# Side-chain changes in a minibinder against Csm2

The target is the CRISPR system Cms protein Csm2 from Bacteroidota.

Target sequence: MKQTLEDMLSNGIKDLSALEDLGKDLKEIKTTQIRKFFGSMRQIQADFGNRSGEIIMLEPRLAYAKGKAKKESQPGLDKLYKSLSPLIKKIDNDKAKFDSFVRIVEAIVAYHKYYGGQE

Starting binder sequence: QEEEEEEEELDEALDDLYAILSGKIAMLRQAAKSPSPASRKVAQIWAEEIREDLRRYEKLRKRREQQ

Backbone model:
Amino acid sequence: MKQTLEDMLSNGIKDLSALEDLGKDLKEIKTTQIRKFFGSMRQIQADFGNRSGEIIMLEPRLAYAKGKAKKESQPGLDKLYKSLSPLIKKIDNDKAKFDSFVRIVEAIVAYHKYYGGQE
Amino acid sequence: QEEEEEEEELDEALDDLYAILSGKIAMLRQAAKSPSPASRKVAQIWAEEIREDLRRYEKLRKRREQQ
């Protein structure tokens, strides 16, 4: 049985197979469609002490990216939203959980780039 | 007083980067265990990111030691 994303958030990533599967399933989307989400996430990570309160806003940024996407990309972005939204809610300003969340997203993106062939 | 604030900022930056490095190294080890060709490619990408983060860490540590 593959490790769940919630377990990765709480206990660290111990098996990459679920992240690879998710990245593969998202091959119809492009990282440019969620660029603001990535930018916000990286800005929070770079200044966690002052920006941890902004973590909760990552959820509406992802929902906005989904809502603006072309029809072909909406199923993939909806899957990404449904996968990440519960995790965002559980970070609760915990730095270790936020750092794990960042690693989860980065792994999904890395596998997505491999399977999608996109930058 | 300004020097103490700079030292605290450097210590925080070092701690943050150390945590990022530790997490990336753990992910690299997991990718190295996987037979997947995709995991082999992402391991190469993460190895490159780790090398760059190590250079940043060394620069910050050097600045901190000069304090």

All structures and outcomes here are computed predictions, and none comes from an assay.

## Q30L

The binder's Q30, in its first helix, lies against target K14 and L16. With leucine there, the modelled interface improves, and this design becomes the running best. L30 keeps those neighbors and adds target I13, while binder M27 gains target L16 and binder W46 loses it. A nonpolar side chain probably suits this greasy patch better than an amide.

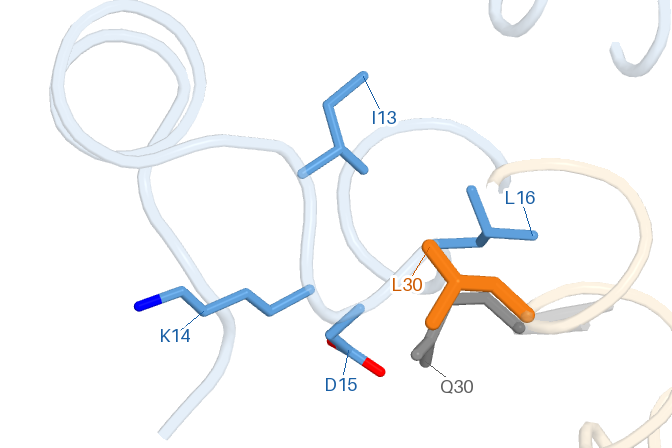
Q30L beside target I13, K14, D15 and L16, with the old side chain gray, the new one orange and target residues blue. Dashes in these pictures mark polar contacts in a single prediction; the discussion ignores those that don't recur across predictions.

## E2A

Binder E2, near the chain's start, has no lasting contact with the target. Alanine leaves the modelled interface essentially unchanged and is not kept. It makes no contact either, which likely explains the indifference.

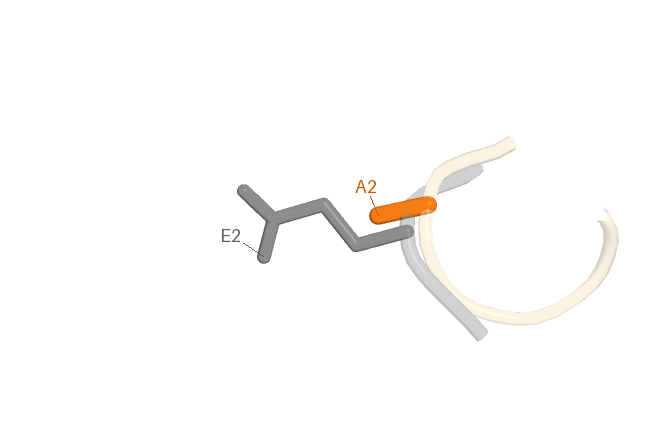
E2A, with the old binder laid onto the new pose and no target residue close enough to draw.

## E49R

In the binder's second helix, E49 has no steady partner. The modelled interface holds level when its charge is reversed, so the running best stands. R49 sits near the like-charged target R42, a possible cost that small contact gains elsewhere may offset.

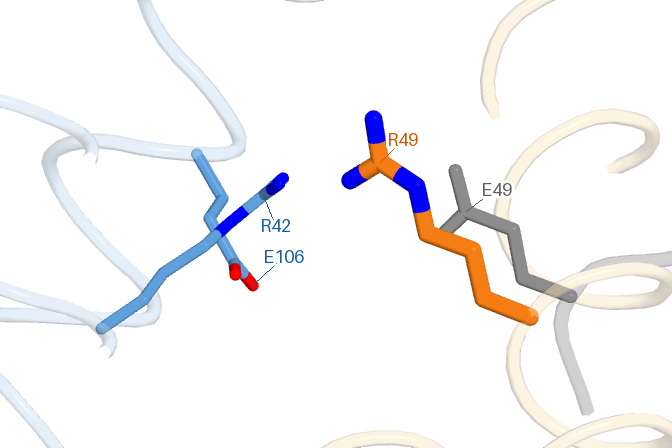
E49R with target R42 and E106.

## A19I

Binder A19, in the first helix, only grazes target D99 and R103. On changing it to isoleucine, the modelled interface deteriorates, and alanine stays. I19 also brushes target K95 but settles against nothing. Its branched, nonpolar bulk may sit poorly among these charged residues.

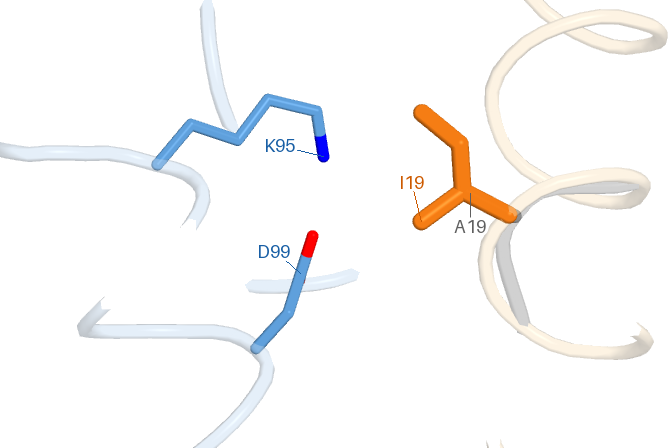
A19I with target K95 and D99.

## V42F

Binder V42 rests on target A110 and Y111 from the second helix. Phenylalanine makes the modelled interface deteriorate and is dropped. The ring additionally reaches target A107, while binder W46 shifts from A107 to target E106. This suggests crowding that pushes a neighbor off its nonpolar seat.

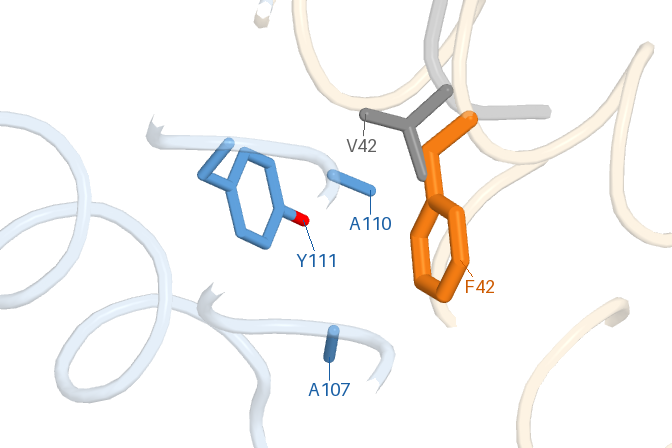
V42F with target A107, A110 and Y111.

## K24P

Binder K24, within the first helix, lightly touches target E106. With proline, the modelled interface deteriorates sharply, and the change is discarded. No reliable bound arrangement emerges. Proline lacks the backbone NH needed for helical hydrogen bonding, so it probably distorts the helix.

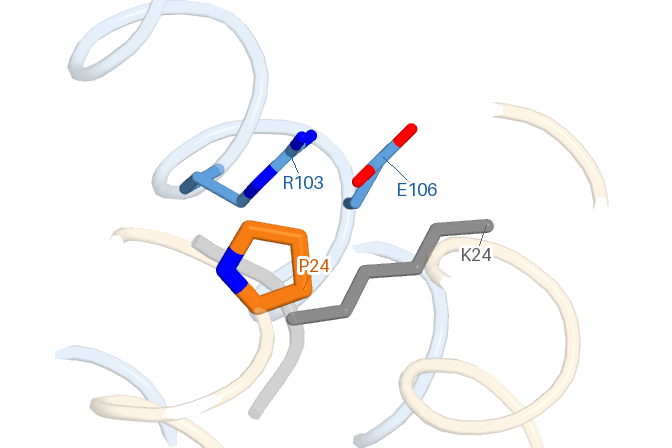
K24P with target R103 and E106.

## A38V

Early in the second helix, binder A38 nestles against target Y111, Y114 and Y115. The modelled interface deteriorates severely with valine, so alanine remains. V38 retains the tyrosines and also meets target E20. The likely explanation is a recess that fits a methyl group but little more.

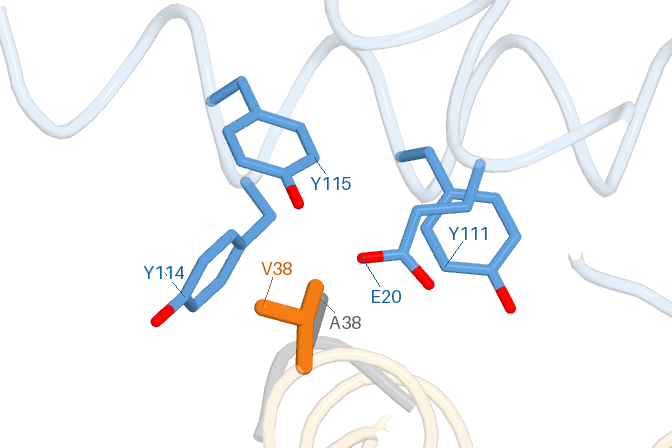
A38V with target E20, Y111, Y114 and Y115.

## D16Y, A19L, P37M and K41Q

In the binder's first helix, D16 skims target K95, and A19 skims target D99 and R103. In its second, P37 brushes target Y114 and K41 leans on it. Changing all four leaves the modelled interface about where it was, and none is kept.

Y16 meets target Q45 and A46, while L19 contacts target Q45 and D99 and forms a backbone hydrogen bond with target R103. Binder I20 loses Q45, and M37 and Q41 touch Y114 much as their predecessors did. Gains and losses may cancel.

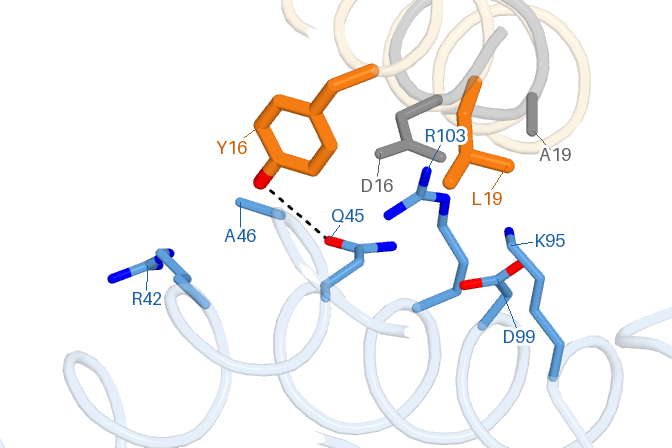
A19L and D16Y with target R42, Q45, A46, K95, D99 and R103.

## K41F

Binder K41 lies along target Y114. With phenylalanine in its place, the modelled interface improves, giving a new running best. F41 contacts both Y114 and target K113, and binder W46 regains target L16. A flat ring plausibly covers the tyrosine and the lysine's hydrocarbon stem better than a flexible, charged chain.

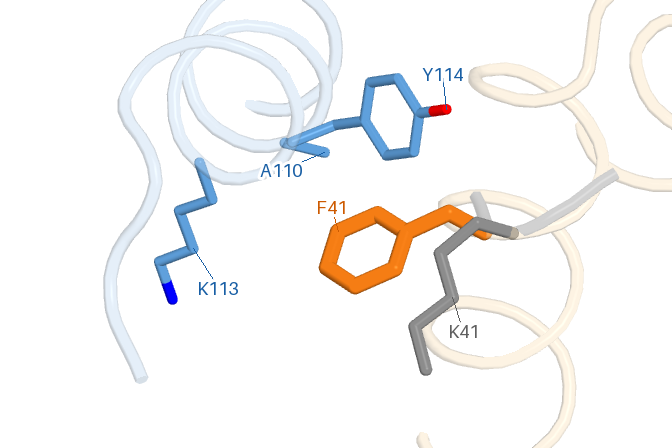
K41F with target A110, K113 and Y114.

## E2A, E12Q, V42A and E49R

Binder E2 is free of contacts, E12 grazes target G49, V42 rests on target A110 and Y111, and E49 now lies near the like-charged target E106. The modelled interface improves with this set, and all four changes carry forward.

A2, Q12 and R49 have no steady partners. A42 keeps only Y111, while binder I45 and W46 move onto A110, and binder D16 settles against target K95. A smaller residue 42 may let the helix sit closer, and repulsion from E106 may be relieved. E2A and E49R were each neutral alone earlier, but no single change can be credited.

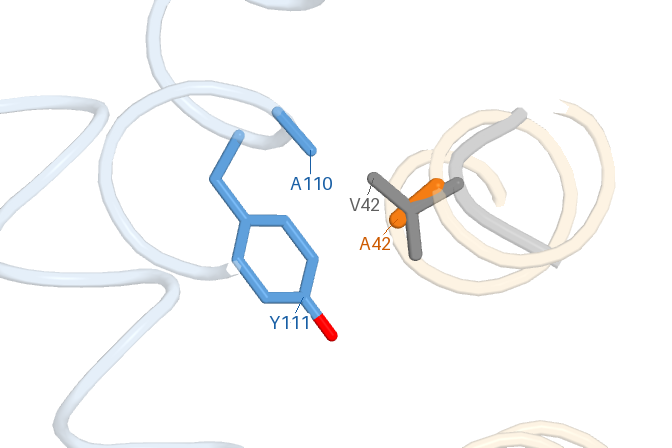
V42A with target A110 and Y111.

## P37M and A38L

Binder P37 lightly touches target Y114, and A38 is enclosed by target E20, Y111, Y114 and Y115. After the double change, the modelled interface deteriorates drastically, and both are rejected. The complex cannot be modelled with confidence. Overfilling by L38 is the likelier cause, since valine there was already costly and P37M appeared in a neutral design.

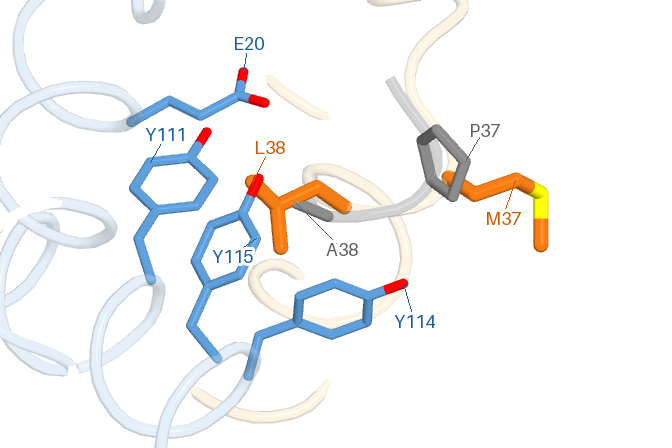
A38L and P37M with target E20, Y111, Y114 and Y115.

## I20R

From the first helix, binder I20 presses against target Q45. Here the modelled interface deteriorates, and isoleucine is retained. R20 still meets Q45 but gains no salt bridge, and binder W46 loses target A110. A compact nonpolar contact may be worth more than an unpaired charge.

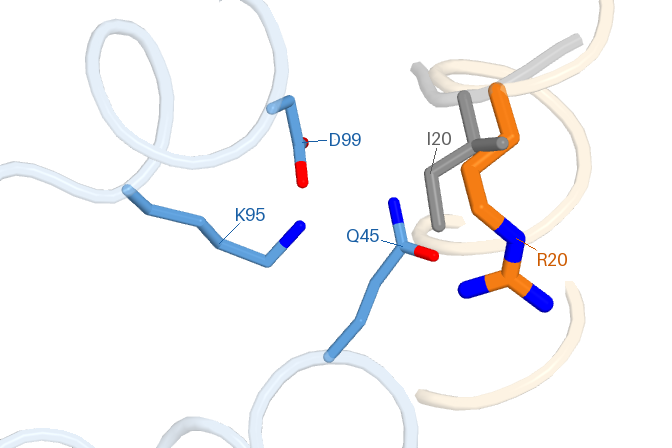
I20R with target Q45, K95 and D99.

## D16Y

Binder D16 sits against target K95, its salt-bridge partner in the starting design. With tyrosine as the only change, the modelled interface deteriorates, so aspartate stays. Y16 contacts target Q45 and A46 and hydrogen-bonds to the Q45 backbone, while binder W46 loses target A110. These gains apparently fail to repay the lost contacts. The earlier neutral design containing D16Y had a different background and other changes that may have masked the cost.

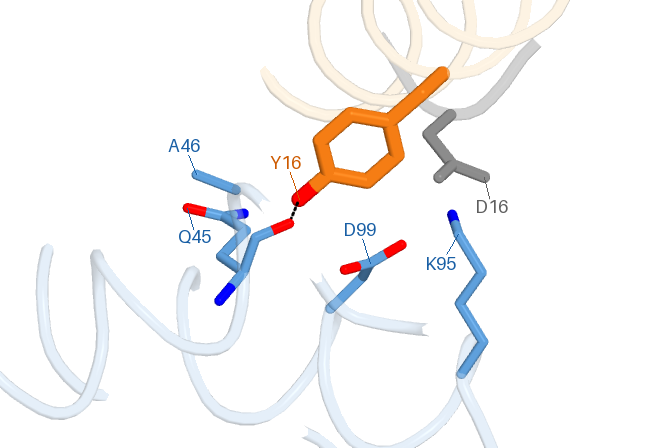
D16Y with target Q45, A46, K95 and D99.

## A31K and F41L

Binder A31, in the first helix, just reaches target L16, and F41 covers target K113 and Y114. Under this pair the modelled interface deteriorates steeply, and neither is adopted. No dependable pose remains to inspect. Lysine may crowd L16, or leucine may replace the ring poorly, and the two effects cannot be separated.

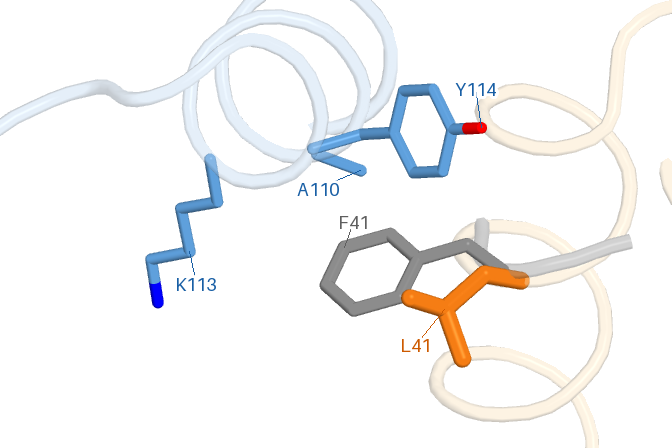
F41L with target A110, K113 and Y114, the variant laid onto the earlier design's pose.

## E9R and W46F

Binder E9, in the first helix, has no steady partner, whereas W46 spans target L16, A107 and A110. The modelled interface improves with the pair, which joins the running best.

R9 makes no lasting contact, and F46 keeps A107 and A110 but releases L16. Binder K24 now lies against target R103 and forms a salt bridge with target E106. Binder S39 draws against target Y111, while binder M27 loses target I13. The smaller ring may let both helices reseat, though the charge reversal could also contribute.

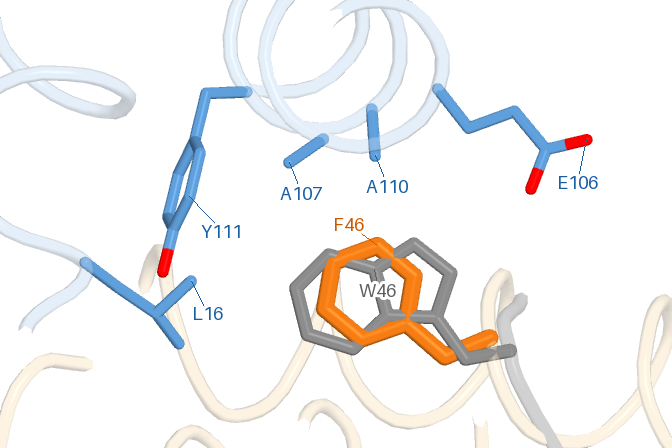
W46F with target L16, E106, A107, A110 and Y111.

## S39K and F41L

Binder S39 touches and hydrogen-bonds to target Y111, and F41 lies over target K113 and Y114. With both replaced, the modelled interface deteriorates greatly, leaving the running best in place. The binder finds no trustworthy position. Lysine may be too long for the serine's niche, but F41L is shared with another collapse and could also be responsible.

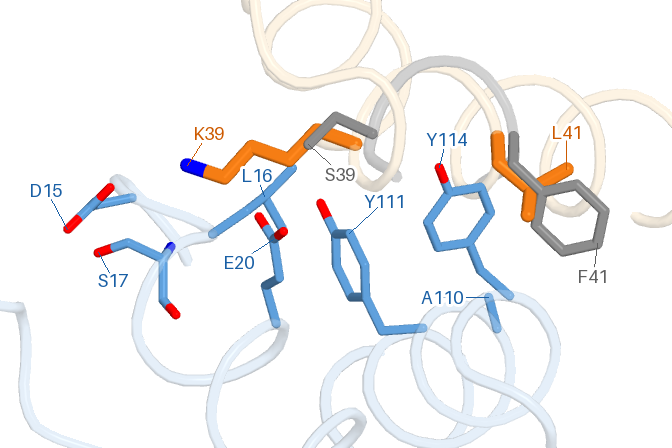
S39K and F41L with target L16, E20, A110, Y111 and Y114, the variant laid onto the earlier design's pose.

## What Csm2 wants from a binder

The best design overall carries E2A, E9R, E12Q, Q30L, K41F, V42A, W46F and E49R. Its interface is confidently modelled, and its predicted binding is far better than the starting design's.

Final binder sequence: QAEEEEEERLDQALDDLYAILSGKIAMLRLAAKSPSPASRFAAQIFAERIREDLRRYEKLRKRREQQ

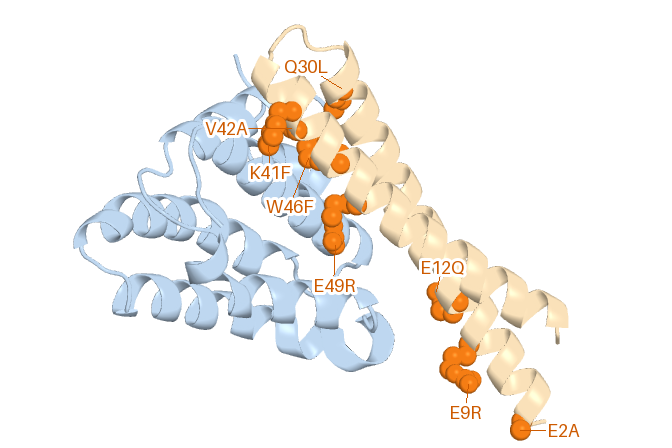
The final complex, with the target pale blue, the binder pale orange and side chains that differ from the start as orange spheres.

Along the binder's first helix, the predictions favor nonpolar M27 and L30 around target L16, with L30 also covering target I13 and K14. They favor I20 against target Q45, an acidic D16 beside target K95, and a basic K24 paired with target E106.

In the loop and second helix, they favor small residues where the approach is close: S36 hydrogen-bonding to target E20, A38 among the target's tyrosines, and S39 and A42 against target Y111. Larger nonpolar groups belong alongside, with aromatic F41 on target K113 and Y114, I45 on target A110, and F46 on target A107 and A110. Of the retained changes, only Q30L and K41F show a benefit on their own.

The predictions disfavor added bulk at binder positions 38 and 42, proline at 24, isoleucine at 19, arginine at 20 and a lone switch to tyrosine at 16. A31K, S39K and F41L are suspect, though none is tested alone. On this surface, extra contacts seem to help only when the side chain fits the available space.